Client: Here is the target, a COR domain-containing protein from Mytilus edulis: MPTKFVPLELQLAKKVEDKQNIVTIDELKHMNNQNEIMALDNDELKLFLKVNHALGKLIFFDEAGLRDKVIIDPVFLIDVLRSIVTEEQFWPHNLLQIFKALKESGKLLKKELYEIWKQECFQMILEHKEYMVEMLVHLDIICRQKDDEWIRLFHNTMYDQYQTRRQLTYAV

And here is the starting design, an 80-residue minibinder: RRFRRRLRRFLRRARSGDRSSRVVRFLAAAYEASEGNYFAQAFAEVLLRIYLRFPRNPRLPRAIEDFARDILRSLRRRRR

This is the structural model for those sequences.
Amino acid sequence: MPTKFVPLELQLAKKVEDKQNIVTIDELKHMNNQNEIMALDNDELKLFLKVNHALGKLIFFDEAGLRDKVIIDPVFLIDVLRSIVTEEQFWPHNLLQIFKALKESGKLLKKELYEIWKQECFQMILEHKEYMVEMLVHLDIICRQKDDEWIRLFHNTMYDQYQTRRQLTYAV
Amino acid sequence: RRFRRRLRRFLRRARSGDRSSRVVRFLAAAYEASEGNYFAQAFAEVLLRIYLRFPRNPRLPRAIEDFARDILRSLRRRRR
Repeated sequence: MPTKFVPLELQLAKKVEDKQNIVTIDELKHMNNQNEIMALDNDELKLFLKVNHALGKLIFFDEAGLRDKVIIDPVFLIDVLRSIVTEEQFWPHNLLQIFKALKESGKLLKKELYEIWKQECFQMILEHKEYMVEMLVHLDIICRQKDDEWIRLFHNTMYDQYQTRRQLTYAV
Repeated sequence: RRFRRRLRRFLRRARSGDRSSRVVRFLAAAYEASEGNYFAQAFAEVLLRIYLRFPRNPRLPRAIEDFARDILRSLRRRRR
């Protein structure tokens, strides 16, 4: 790991300790510029992101909808999944129909997903809602349905669909 | 099927006793306890995919284990 990367890595580690899970590229550049002597240029910053992503320390994808933000602690993805998979006894009353439909069908409107994220404990997710949807699609956790208004949770590949059908057959 | 083979391979390597083996065992238990529930099975699969994507993060195994434990608790309460 290049010595020049160390100052920014330490700054990000402190952000994680302070419970910040996402930074924008603009925030990352600001943090980087504070290291005057060891500030990374644009090409070095791209390499920094690629190396740390490969090491599992952060999540970055240089693709449309994803390239302007970084998840600086991958554990945050687990918190995002918890927002959607919640025990029935903890479903907020105003969201009961959304969670019931989701449990039964695996589908919901994108606006309903945003309603789930309006809960106080998910404000960091809501703040980055479009980025988060794009990230979940990129990771094959959700897929978009026709018209981009519907989303289907828990990617339904041919292999996964085949596995599900086989299990139902054996259970009969 | 390919997913189940990878899961079984990880379980065999878990005999080394490292943290990875505990996460894989919990995910396998969650996957099997969710039989007949498409949502829960797909979710256990997604957790494993996330783990395999970021195996070097030192805090991720614990976070996945905690969540898988919550899933197993939920499935037991429903008597499935």

Where do they meet?

Consultant: The binder's third and fourth helices cover a hydrophobic patch that includes target Val75, Leu77, Ile78, Leu81, Val85 and Ile141. Target Asp73, Arg82 and Glu87 offer charges nearby. All structures and binding changes here are computed, with no measurement to confirm them.

Client: Binder Arg49, in helix 3, only grazes target Asp140, His155 and Thr157. Is Arg49His likely to reinforce the interaction?

Consultant: No, it is predicted to undermine it. The histidine hydrogen-bonds to the backbone of target Leu139, and a few contacts appear elsewhere, so the contacts don't explain the loss.

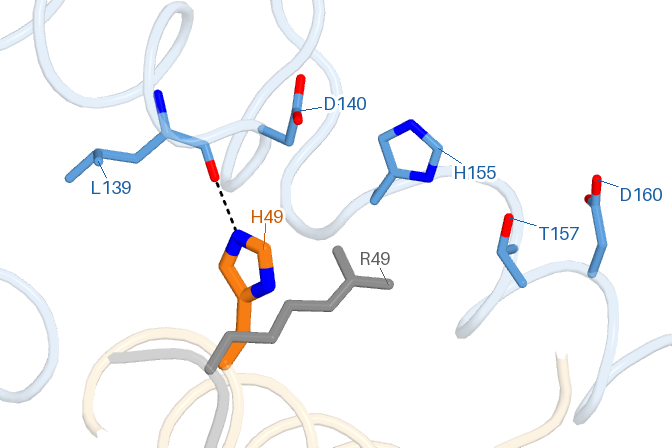
Arg49His near target Leu139, Asp140 and His155, with the old side chain gray, the new one orange and target residues blue. Dashes in these pictures mark polar contacts in a single prediction; the discussion ignores those that don't recur across predictions.

Client: Binder Ser74, in helix 4, rests against target Glu87. Is Ser74Asn worth pursuing?

Consultant: No, predicted binding is worse. Asparagine touches the same glutamate, leaving no clear cause.

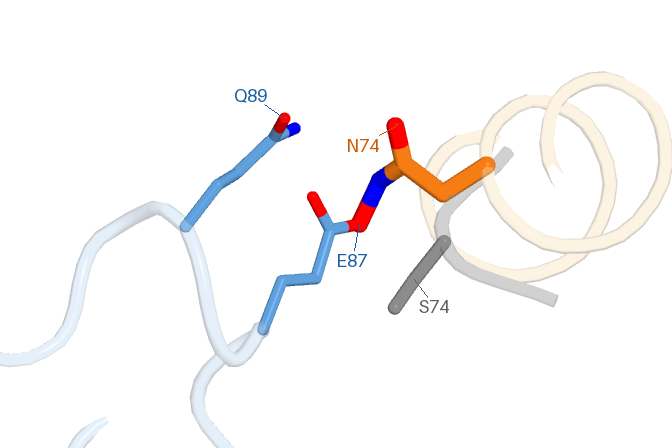
Ser74Asn beside target Glu87 and Gln89.

Client: Binder Glu45, in helix 3, has no steady partner on the target. Does Glu45Arg help or harm?

Consultant: It harms predicted binding, and the mutant has no reliable placement. Reversing the charge may disfavor an already arginine-rich binder.

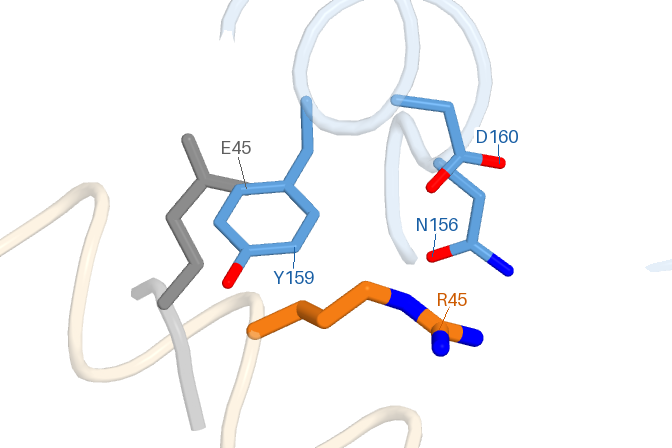
Glu45Arg near target Asn156, Tyr159 and Asp160.

Client: Binder Ala63, in helix 4, just brushes target Val75, Ile78 and Arg82. Is Ala63Leu better, worse or the same?

Consultant: Far worse in the prediction, with no dependable binding mode. The helix probably lies too close to the target here to admit a larger side chain.

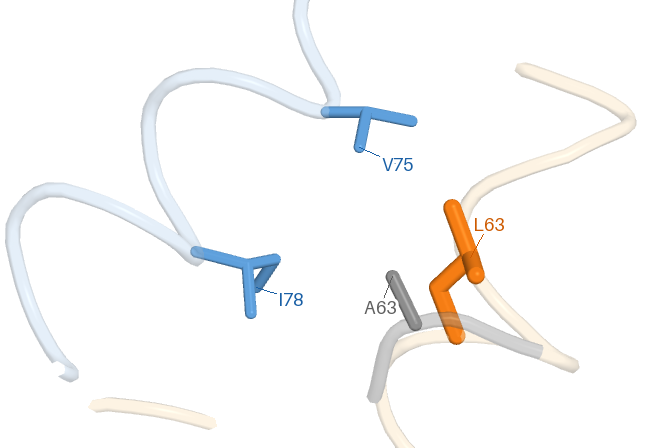
Ala63Leu beside target Val75 and Ile78.

Client: Binder Arg59, in helix 4, forms a salt bridge with target Asp73 and leans on Val75. Will Arg59Ile engage the target more strongly?

Consultant: No, much less strongly, by the prediction, and its placement is uncertain. Isoleucine could suit a valine neighbor but cannot pair with aspartate, which is the likely cost.

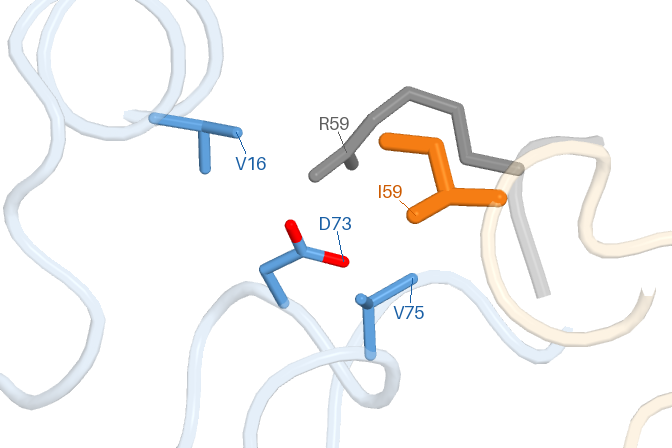
Arg59Ile laid onto the parent's pose, near target Asp73 and Val75.

Client: Binder Gln41, in helix 3, makes no steady contact, and Ala63 only skims the target. Is Gln41Leu/Ala63Ile likely to reinforce binding?

Consultant: No, it is expected to undermine it severely, and no trustworthy complex emerges. Crowding at 63 would fit the leucine result, though the replacement at 41 may share the blame.

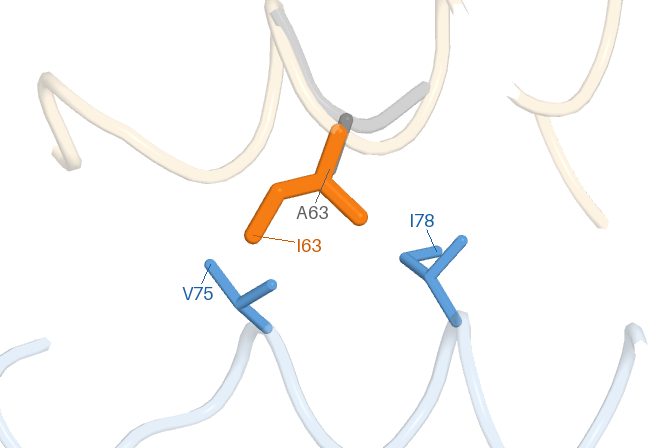
Ala63Ile laid onto the parent's pose, beside target Val75 and Ile78.

Client: Binder Phe54, in the loop between those helices, sits against target Ile59 and Leu77. Is Phe54Gln worth pursuing?

Consultant: No, modelled binding is far worse, with no reliable docking. A polar amide is probably a poor substitute for a ring nestled against two aliphatic side chains.

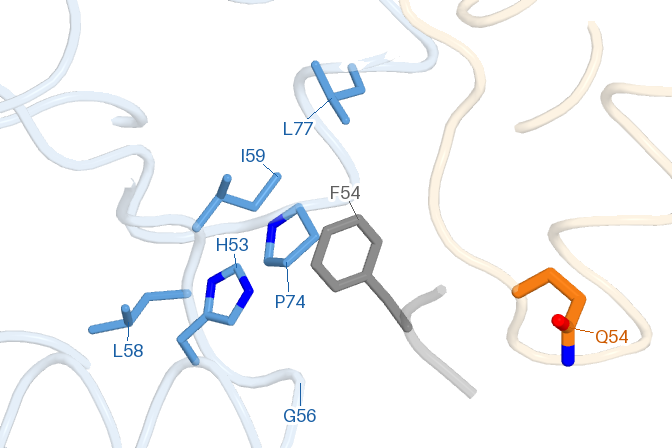
Phe54Gln laid onto the parent's pose, near target Ile59, Pro74 and Leu77.

Client: Phe54His/Arg80Asp changes that same ring along with the binder's last residue, which has no steady target contact. Does it help or harm?

Consultant: It greatly harms predicted binding, and the arrangement is again uncertain. Histidine is aromatic but smaller and more polar, suggesting that this spot needs hydrophobicity. The effect of Arg80Asp cannot be separated out.

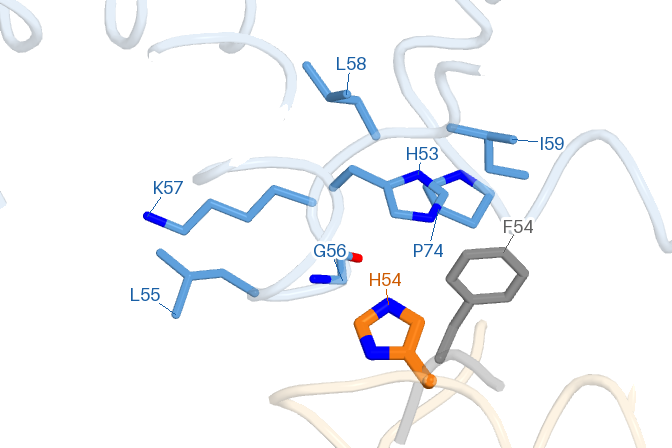
Phe54His laid onto the parent's pose, near target His53, Ile59 and Pro74.

Client: Binder Asn57, in the same loop, lightly touches target Gly56, Asp73, Pro74 and Val75. How does Asn57Met compare with the parent?

Consultant: It is predicted to bind worse. Methionine packs against target Gly56, Ile59 and Pro74, and binder Ala63 gains target Val75. However, binder Phe39 loses target Phe154, and binder Arg56 loses target Leu55. Those losses may outweigh the gains.

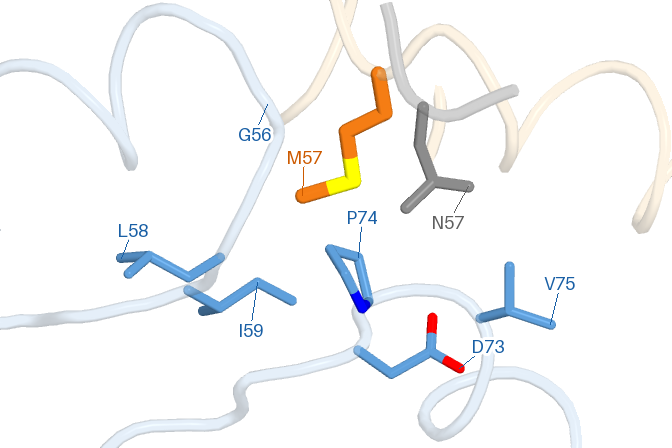
Asn57Met among target Gly56, Ile59 and Pro74.

Client: Back to binder Arg59 and its contacts with target Asp73 and Val75. Will Arg59Tyr engage more strongly?

Consultant: No, less strongly in the model, and without a dependable pose. Like isoleucine, tyrosine lacks the positive charge, again pointing to the salt bridge.

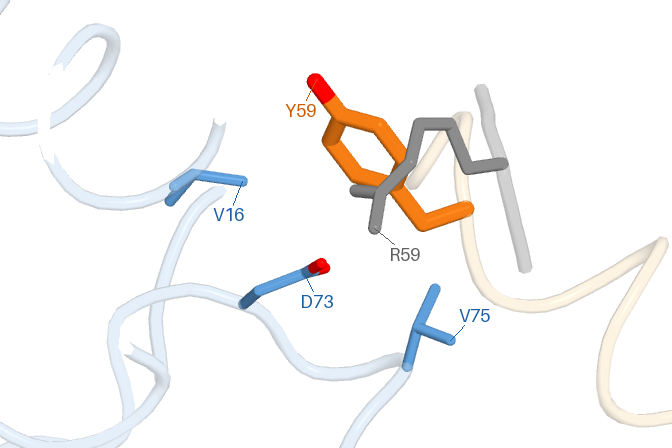
Arg59Tyr laid onto the parent's pose, near target Asp73 and Val75.

Client: Is Arg49Pro, at the binder position that grazes target Asp140, His155 and Thr157, likely to reinforce binding?

Consultant: No, it likely undermines it, and the predicted placement is unreliable. Proline may distort the middle of the helix, although the histidine result suggests that losing arginine matters too.

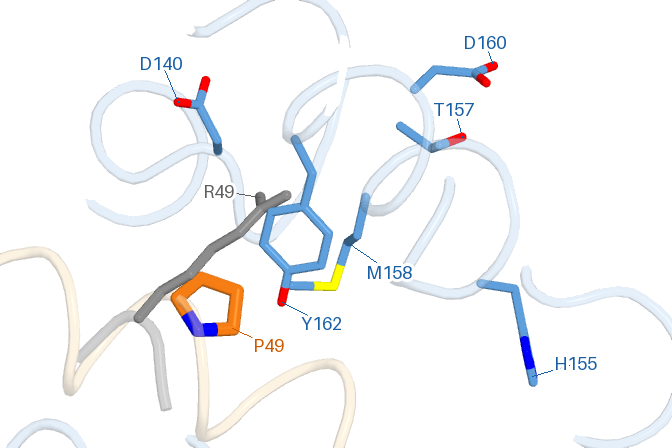
Arg49Pro near target Asp140, His155 and Thr157.

Client: Binder Phe67, in helix 4, lies on target Ile78, Leu81, Arg82 and Val85. Is Phe67Leu worth pursuing?

Consultant: Yes, it is predicted to bind better, and it becomes the parent. Leucine keeps target Ile78 and Arg82, while binder Ile71 now reaches target Val85. The smaller hydrophobic side chain may let the helix settle more comfortably.

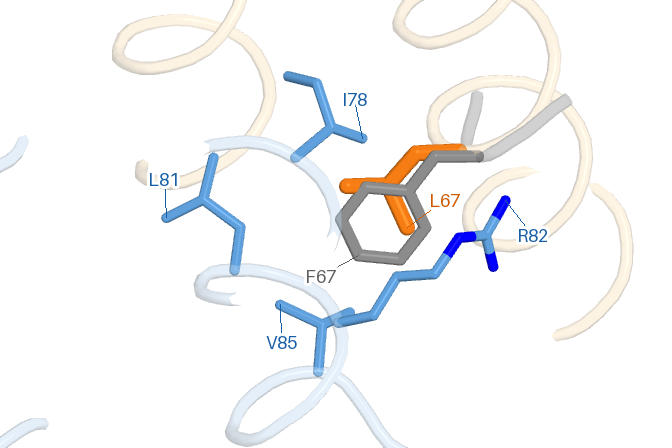
Phe67Leu against target Ile78, Leu81, Arg82 and Val85.

Client: In this parent, binder Arg49 hydrogen-bonds to the backbone of target Asp140. Does Arg49Ala help or harm?

Consultant: It harms computed binding. Alanine holds no steady contact, and the binder shifts, bringing its Arg53 onto target Leu139 and its Phe54 onto target Leu77 and Leu139. With histidine and proline also faring worse, arginine's reach and charge near Asp140 seem useful.

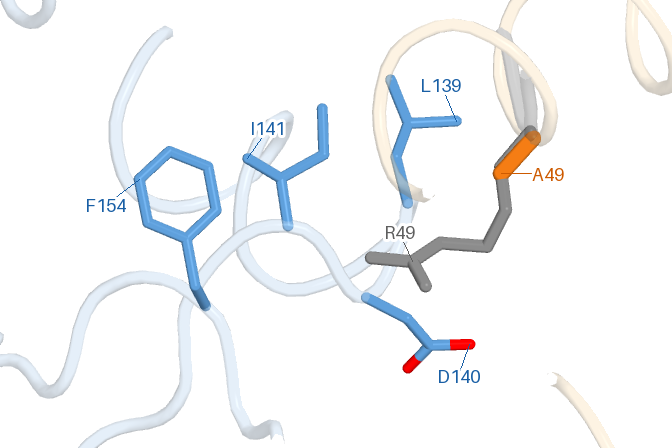
Arg49Ala near target Leu139, Asp140 and Ile141.

Client: Binder Leu47, in helix 3, makes only glancing contact with target Ile78 and Leu81. Is Leu47Ser better, worse or the same?

Consultant: Far worse, as predicted binding goes. Serine still grazes target Leu81, but the binder moves. Its Arg59 loses target Val75, its Ile71 loses target Val85, and its Arg77 loses a salt bridge to target Glu87. Leucine may brace the helices that present those residues.

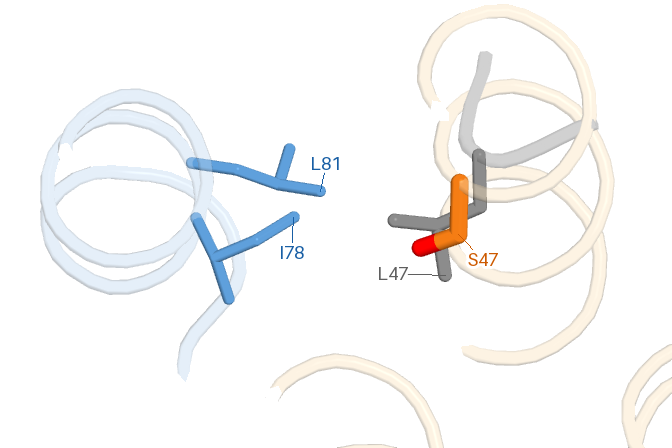
Leu47Ser near target Ile78 and Leu81.

Client: In helix 3, binder Tyr38 has no steady contact, while Val46 presses on target Leu81 and Ile141. Will Tyr38Pro/Val46Ala engage more strongly?

Consultant: Yes, more strongly in the prediction, so this is the new parent. Proline meets target Tyr159, and alanine keeps both of valine's partners. The pose shifts, with binder Leu47, Arg49 and Ile50 gaining target Leu81, Asp140 and Leu77, respectively. Alanine may allow a closer approach, and proline is often tolerated near a helix's start, but neither can be credited alone.

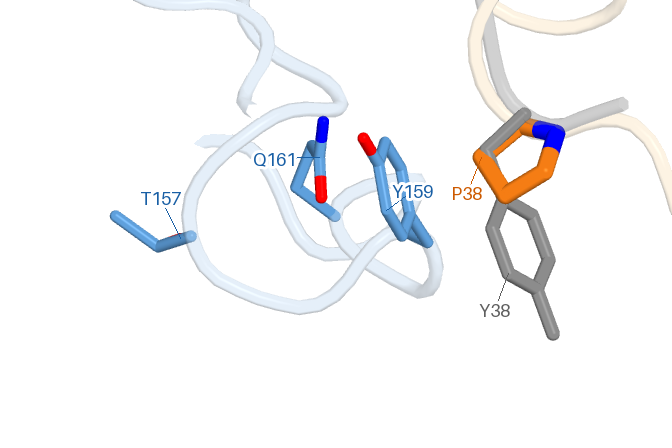
Tyr38Pro near target Thr157, Tyr159 and Gln161.

Client: Binder Phe43, also in helix 3, covers target Leu81, Ile84 and Val85. Is Phe43Ile likely to reinforce the interaction?

Consultant: Yes, the prediction has it reinforced, and the replacement is kept. Isoleucine retains target Ile84 and Val85 and trades Leu81 for Leu153. Its compact, branched shape may fit this aliphatic surface better than a flat ring.

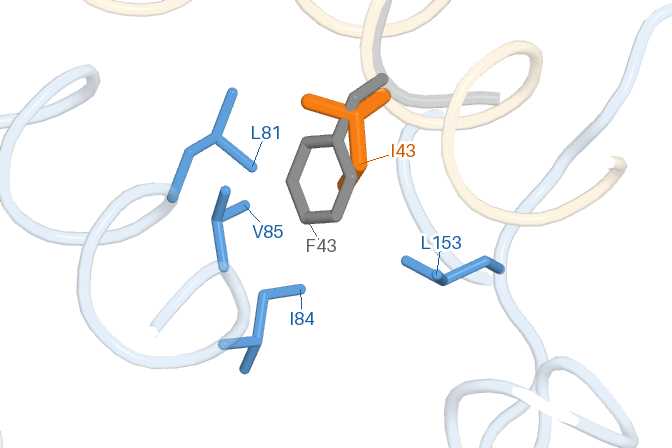
Phe43Ile among target Leu81, Ile84, Val85 and Leu153.

Client: Which design is best overall?

Consultant: That last mutant, which carries Tyr38Pro/Phe43Ile/Val46Ala/Phe67Leu. It is predicted to bind far better than the start, with a confidently modelled interface.

Its sequence is: RRFRRRLRRFLRRARSGDRSSRVVRFLAAAYEASEGNPFAQAIAEALLRIYLRFPRNPRLPRAIEDLARDILRSLRRRRR

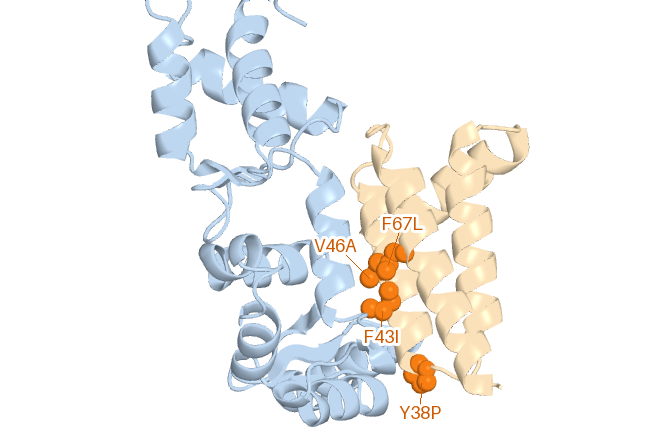
The final complex, with the target pale blue, the binder pale orange and the side chains that differ from the start as orange spheres.

Client: So what does this target want from a binder?

Consultant: The predictions favor compact hydrophobic side chains over the central patch. Binder Ile43, Leu47, Ile50, Leu60, Ile64, Leu67 and Ile71 together cover target Ile78, Leu81, Val85 and their neighbors, and at 43 and 67 an aliphatic residue is preferred to phenylalanine. Alanine suits 63, and also 46, at least alongside Pro38. The loop favors a hydrophobic ring, with binder Phe54 against target Ile59, Phe61, Leu77 and Leu139.

Around the edge, they favor binder Arg59 paired with target Asp73, and binder Arg49 reaching target Asp140. Binder Asp70 and Arg77 add salt bridges to target Arg82 and Glu87, though neither is varied here. Binder Glu45, Asn57 and Ser74 each fare better than their one alternative.

The changes to avoid, on these predictions, are bulk at binder position 63, polar residues at 47 or 54, and giving up the arginine at 49 or 59.